Side-chain choices for a minibinder against a PqqD family protein

The target is a PqqD family protein from Polynucleobacter: MSNYYEINSPHVISESLGGETVIINLQTGTYHNLNGNSSRVWQALTRPVDLDTLVDAVRCAPPVQERPDLQRALAFFLESLLAQELVRIAIKPEQVESLDVIDLSSLELICESYTDMQDLLGLDPIHEVDPQAGWPNKIQTPPA

The starting design is a 73-residue minibinder: SRFRIIVRVLKLLFKDMEILSRRSFLDENGDPRMILTVRLGGFIYTMDFTLKDGLISLIVYDADGREIFRQDN

The two are predicted to dock like this:
């Protein structure tokens, strides 16, 4: 049996722009940046997908990558995302959806992870801000 | 740099945020620092970041330009 992986919504929000993706894990108060290759793999995780389907969808330049090397790189990346709670193990879908081709420039799949804004991203401690402004919307008391 | 990622993270979290100014520089000790001023919900937020400690100061101004809140780390 293979695991299915999907983005850990709604605890995780992300935005892809210019071939990069920023991610916020609202549950852990961490933020992350994916390079262009990682960003393209991430976009395939909007619905449950298993490793074999990802491997089948990837086309890597230079063109010759051995399947076991591709499988190892993708598995390592998925496990790192899982360990950071950016993805979760999903229920196997009733219908396995095909993926569009995932073009990678290399097997370099990088996720940069940071914890230095946990107070802003919804973890304790709390500070006072105007609640109508929406920031820090999750943890506020009125100003004195 | 990480400051660019922080700005993108804040924009993702606060869709209506308008950046009024952004200044990145090295402080007297040679450490990277960013001062970011934004408008959100009719208020102005001035944020001071270091790479080591993240957000180290937040100042909030109302529509009349009066300081209504301050948090320093």
């Amino acid at each position: 049996m293979s695991n299915y992986y999907e983005i850990n919504s709604p605890h995780v929000i992300s935005e892809s722009l210019g071939g990069e993706t920023v991610i916020i894990n609202l549950q852990t108060g961490t933020y992350h940046n994916l390079n262009g290759n990682s960003s393209r793999v991430w976009q395939a995780l909007t619905r449950p997908v298993d490793l074999d389907t990802l491997v089948d969808a990837v086309r890597c330049a230079p063109p010759v990558q051995e399947r076991p090397d591709l499988q190892r790189a993708l598995a390592f990346f998925l496990e790192s995302l899982l360990a950071q709670e950016l993805v979760r193990i999903a229920i196997k879908p009733e219908q396995v959806e095909s993926l569009d081709v995932i073009d990678l420039s290399s097997l370099e799949l990088i996720c940069e992870s940071y914890t230095d804004m946990q107070d802003l991203l919804g973890l304790d401690p709390i500070h006072e801000v105007d609640p109508q402004a929406g920031w820090p919307n999750k943890i506020q008391t009125p100003p004195a | 740099s990480r400051f660019r990622i922080i700005v993108r993270v804040l924009k993702l979290l606060f869709k209506d945020m308008e950046i009024l100014s952004r200044r990145s520089f090295l402080d007297e000790n040679g450490d990277p620092r960013m001062i970011l001023t934004v408008r959100l919900g009719g208020f102005i937020y001035t944020m001071d970041f270091t790479l080591k400690d993240g957000l180290i100061s937040l100042i909030v101004y109302d529509a009349d330009g009066r300081e209504i809140f301050r948090q320093d780390n």

The site on the target spans strands carrying V22, I24, Y31 and Y114, an acidic and hydrophobic stretch from D116 to L121, and a loop around W135. The binder meets it mainly with its first helix. Every structure and binding outcome here is computed, not measured. Each mutant is compared with the template, meaning the best design so far.

I6V, in the binder's first helix, is predicted to be tolerated. Valine is one carbon smaller but reaches the same target residues, Y31 and M117. A tie like this leaves the template unchanged.

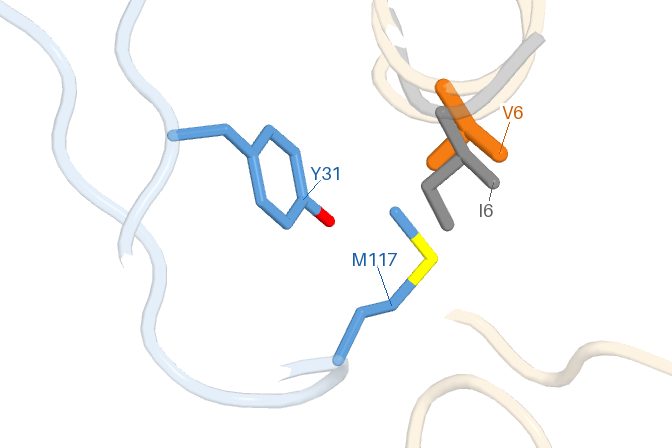
I6V beside target Y31 and M117, with the old side chain gray, the new one orange and target residues blue. In every panel, a dashed line is a polar contact in that particular model; the discussion ignores those that don't recur across predictions.

R2W with F14A ranks far lower. In the template, helix residue R2 lies against target Y114 and forms a salt bridge with D116, while loop residue F14 has no stable contact. The mutant cannot be placed reliably. Losing the charge pair is a plausible cause, though neither mutation is isolated.

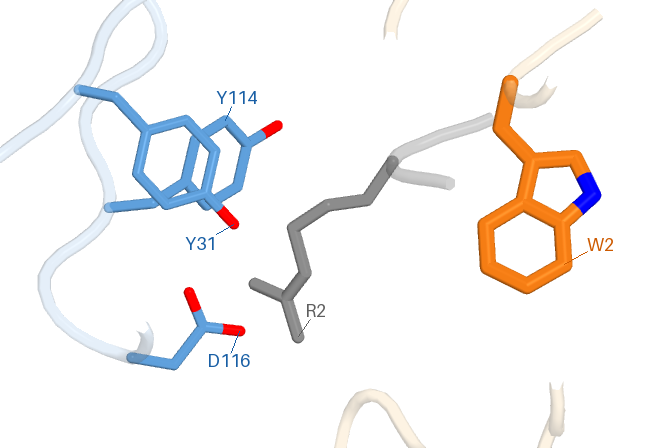
R2W laid onto the template's pose, near target Y31, Y114 and D116.

R2Y underperforms in silico. The binder shifts, and tyrosine still touches target Y114 and hydrogen bonds to D116. A neutral hydrogen bond seems a poor substitute for a salt bridge here.

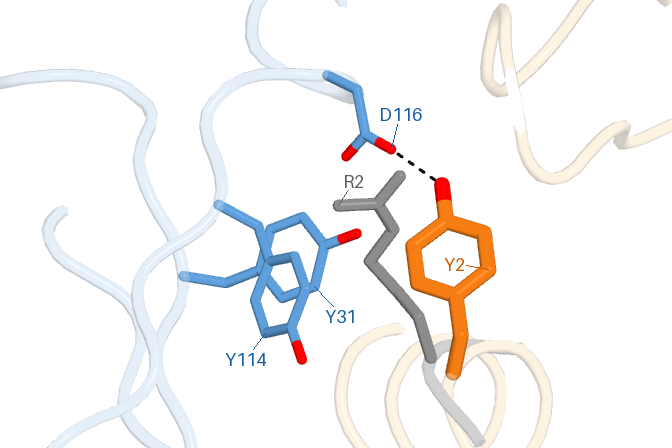
R2Y with target Y31, Y114 and D116.

R2K with L12M, both in the helix, ranks level with the template. Although the pose moves, lysine keeps the positive charge and the bridge to target D116. Flexible methionine covers leucine's patch of target I13, S14, E15 and I24, and adds V22.

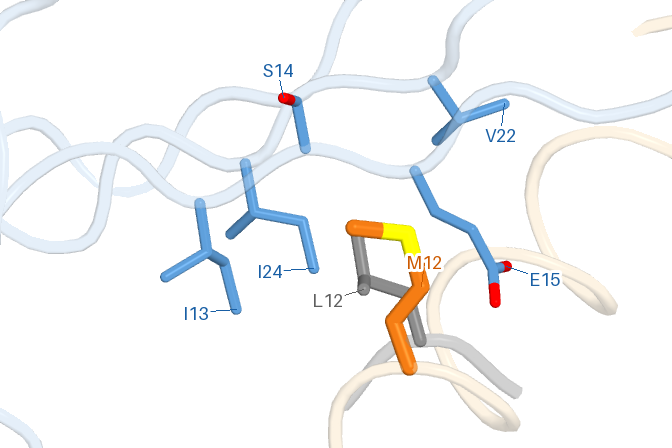
L12M against target I13, S14, E15, V22 and I24.

The helix pair R8A and L10H is strongly disfavored by the calculation. No trustworthy pose emerges. Alanine cannot supply arginine's hydrogen bond to the target's E15 backbone or its long reach over V22, and histidine puts a polar ring where leucine grazes target M117. Either could be responsible.

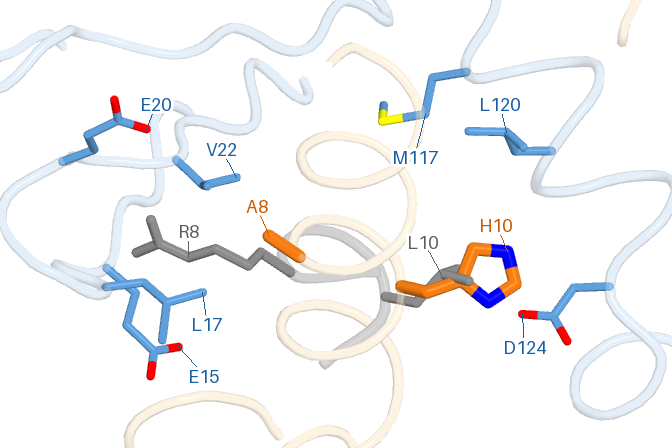
R8A and L10H, with target residues including E15, V22 and M117.

Q71R, in the fifth strand, outperforms the template in silico and is carried forward. Glutamine has no lasting contact, whereas arginine hydrogen bonds to the target's D116 backbone and forms a salt bridge with D119. A long cation appears to suit this acidic stretch. The pose also adjusts, pairing binder R8 with target E15 and bringing binder V9 against target L121.

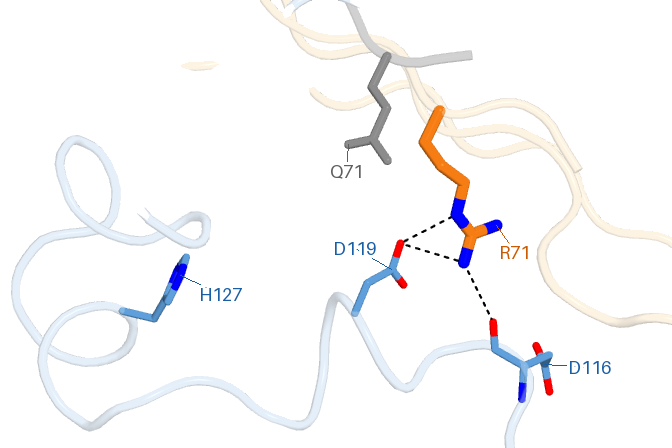
Q71R near target D116, D119 and H127.

D53P, in a binder loop, is predicted to be damaging. Both residues only brush target D116, but the pose shifts, and binder R2 and R8 lose polar links to target Y31 and E15, respectively. Proline's constrained backbone may reshape the loop.

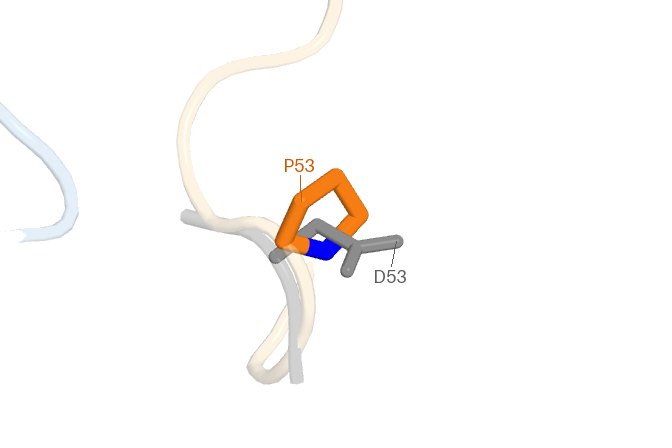
D53P, with the old binder laid onto the new pose.

For I68Q, in the fifth strand, predicted affinity is about the same. Isoleucine only skims target T141, and glutamine finds no regular partner, so there seems little to lose.

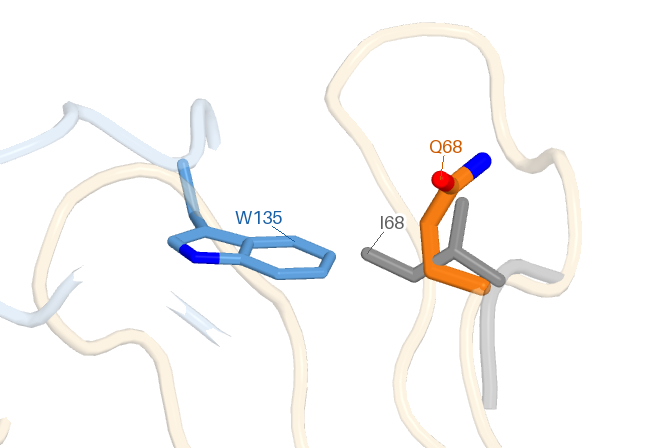
I68Q near target W135, with the old binder laid onto the new pose.

The loop mutation G54Y ranks lower. Glycine hardly meets target D116, while tyrosine rests on D119. However, the binder moves: its R8 trades target E15 for E20, and its V9 leaves target V22 and L121. The added bulk may cost more packing than it brings.

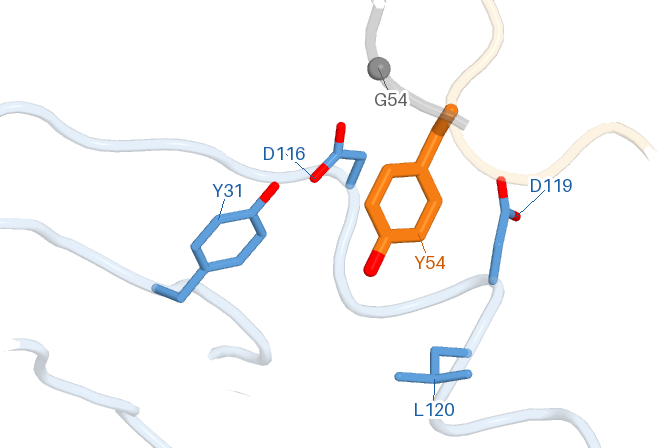
G54Y among target Y31, D116, D119 and L120.

I6V with Y45D is favored by the calculation, and both join Q71R in the template. Valine retains target Y31 and M117, while aspartate, in the third strand, largely gives up tyrosine's contact with target W135. Binder I56 gains a backbone hydrogen bond to target D116 and packing against M117, although some helix contacts disappear. The earlier tie for I6V hints that Y45D matters, but that was on a different template.

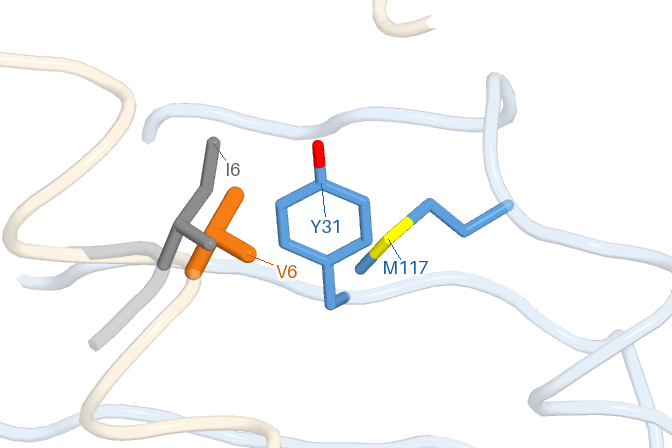
I6V next to target Y31 and M117.

I5V with I56R has lower predicted affinity. In the helix, valine keeps isoleucine's contacts with target Y31 and N33. In the fourth strand, arginine loses the hold on target D116 and M117, which passes to binder L55. That rearrangement is the likelier cause, though the mutations are not separated.

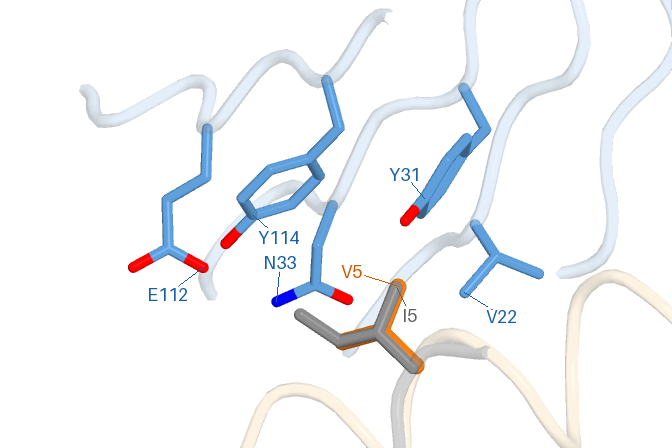
I5V with target residues including Y31 and N33.

R2D with F49E underperforms badly in silico. Aspartate loses arginine's contacts with target Y114 and D116, and glutamate, in the third strand, loses phenylalanine's faint touch on M117. The binder shifts, and its I56 backbone bond disappears. Both new acids could be repelled by this acidic part of the target.

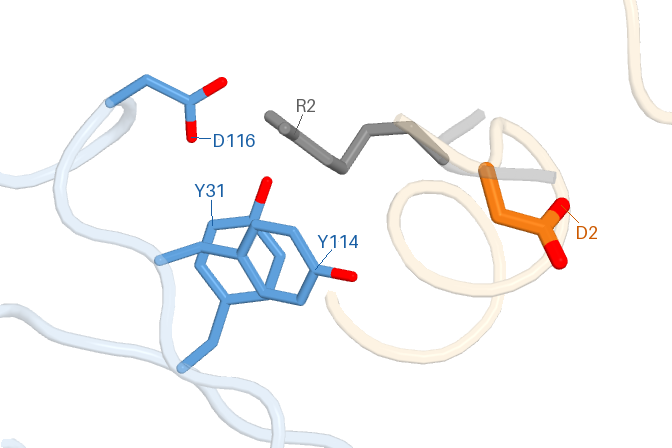
R2D near target Y31, Y114 and D116.

V60L, in the fourth strand, leaves the ranking essentially unchanged. Both aliphatic side chains sit against target W135, which apparently leaves room for another carbon.

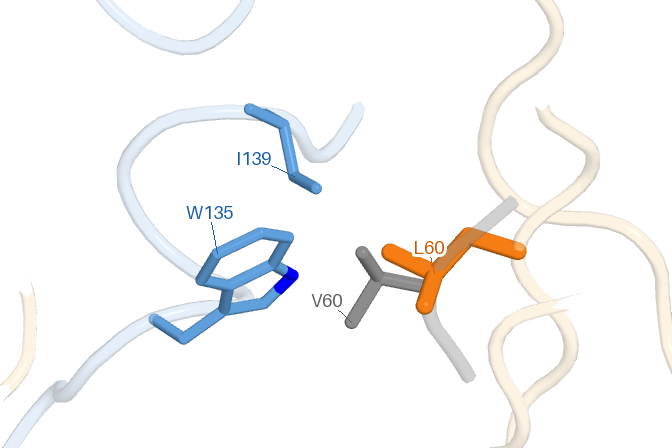
V60L beside target W135 and I139.

V9I, in the helix, is predicted to be tolerated. Isoleucine preserves valine's hydrophobic contacts with target I24, Y31 and L121 and extends to V22, without an evident benefit.

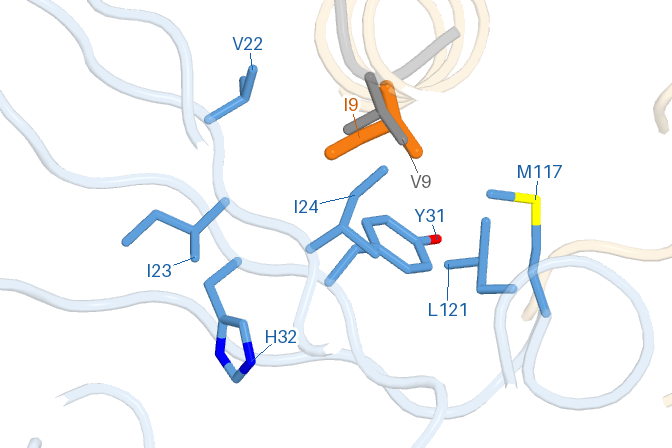
V9I among target residues including V22, I24, Y31 and L121.

V9F is disfavored by the calculation. The ring keeps valine's partners and adds target M117 and L120, but binder V6 loses target Y31 and M117. Phenylalanine probably crowds its neighbor out of a space that accommodates valine or isoleucine.

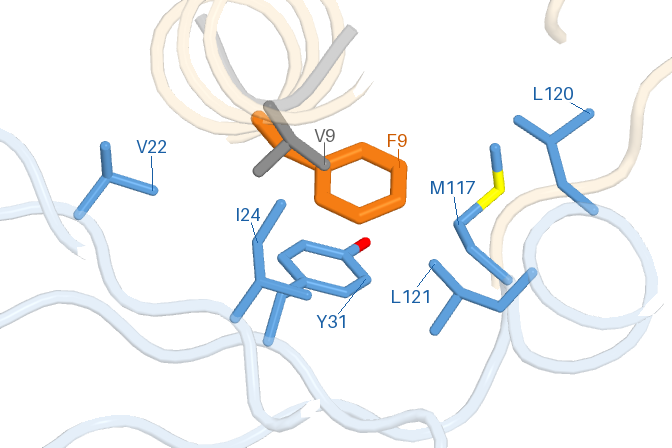
V9F among target residues including Y31, M117, L120 and L121.

F14G with D45W ranks lower. In this template, binder F14 lies on target V129 and W135, and glycine gives up both. Tryptophan reaches target L120, W135 and I139, but the pose changes, binder L40 and M47 leave target W135, and binder I56 loses its backbone bond. The missing ring, the added bulk or both may be responsible.

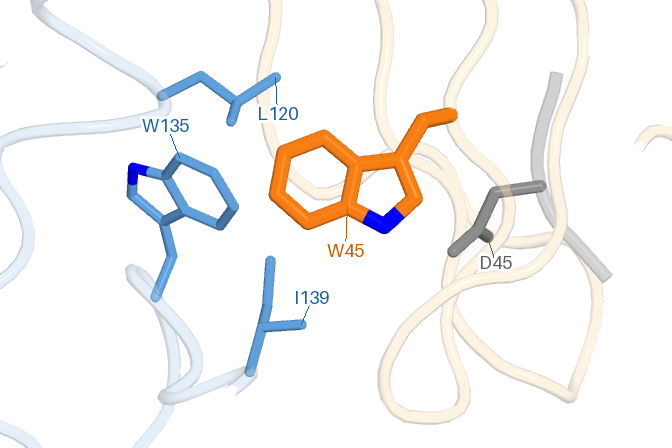
D45W near target L120, W135 and I139, with the old binder laid onto the new pose.

F14W with R71Q makes little difference to predicted affinity. Tryptophan stays on target W135 and exchanges V129 for L120. Glutamine loses the salt bridge to target D119 but hydrogen bonds to its backbone and touches M117. These contacts may compensate, so arginine seems replaceable in this setting.

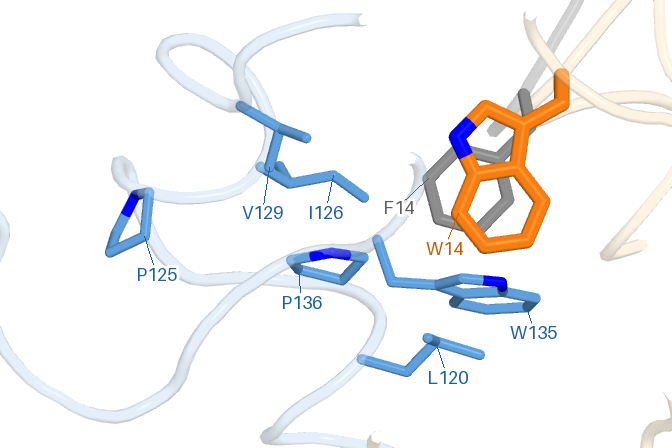
F14W with target residues including L120, V129 and W135.

V60I ranks alongside the template. Like valine and leucine, isoleucine rests on target W135, suggesting that the exact branching matters little.

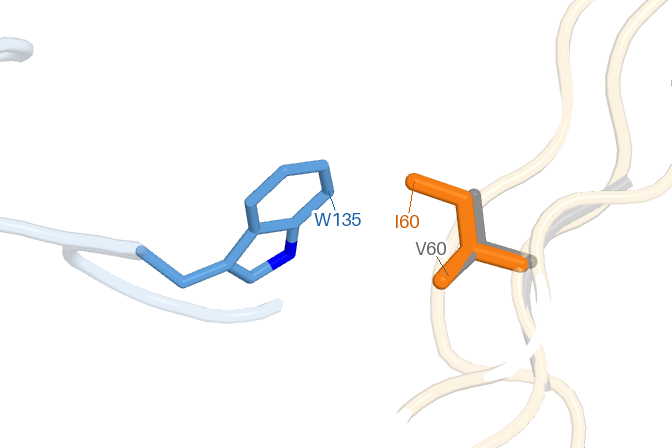
V60I against target W135.

F43Y, in the third strand, comes out about even in silico. Phenylalanine lies along the target loop from P131 to G134, while the more polar tyrosine only grazes P131. The contacts do not explain why that loss is tolerated.

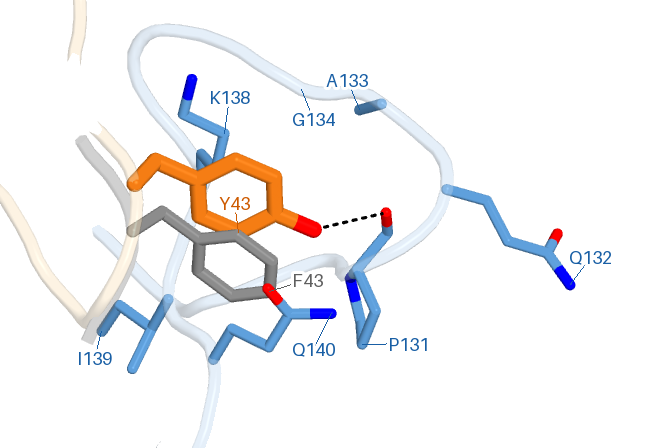
F43Y near target residues including P131, Q132, A133 and G134.

The best design carries I6V, Y45D and Q71R, ranks far above the start, and has a confidently predicted interface: SRFRIVVRVLKLLFKDMEILSRRSFLDENGDPRMILTVRLGGFIDTMDFTLKDGLISLIVYDADGREIFRRDN

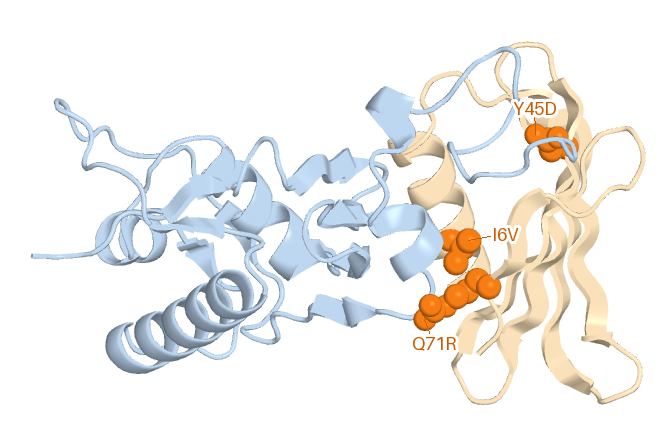
The final complex, with the target pale blue, the binder pale orange and side chains that differ from the start as orange spheres.

The predictions favor a binder helix that lays aliphatic side chains at positions 5, 6, 9, 12 and 13 across target I24, Y31, M117 and L121. Valine or isoleucine fits at 6 and 9, and leucine or methionine at 12. Binder position 2 does best with a positive charge for target D116, and R8, which reaches the target's E15 backbone, is probably worth keeping.

Beyond the helix, the favored design holds the target's D116 to D119 stretch with binder I56 and R71, though glutamine serves at 71 alongside F14W. It meets target W135 with an aromatic residue at binder position 14, an aliphatic one at 60, and L40 and M47, leaving aspartate at 45. The calculations argue against tyrosine at 2 or 54, phenylalanine at 9 and proline at 53. From paired mutations only, they also caution against acids at 2 and 49, arginine at 56 and stripping the ring from 14.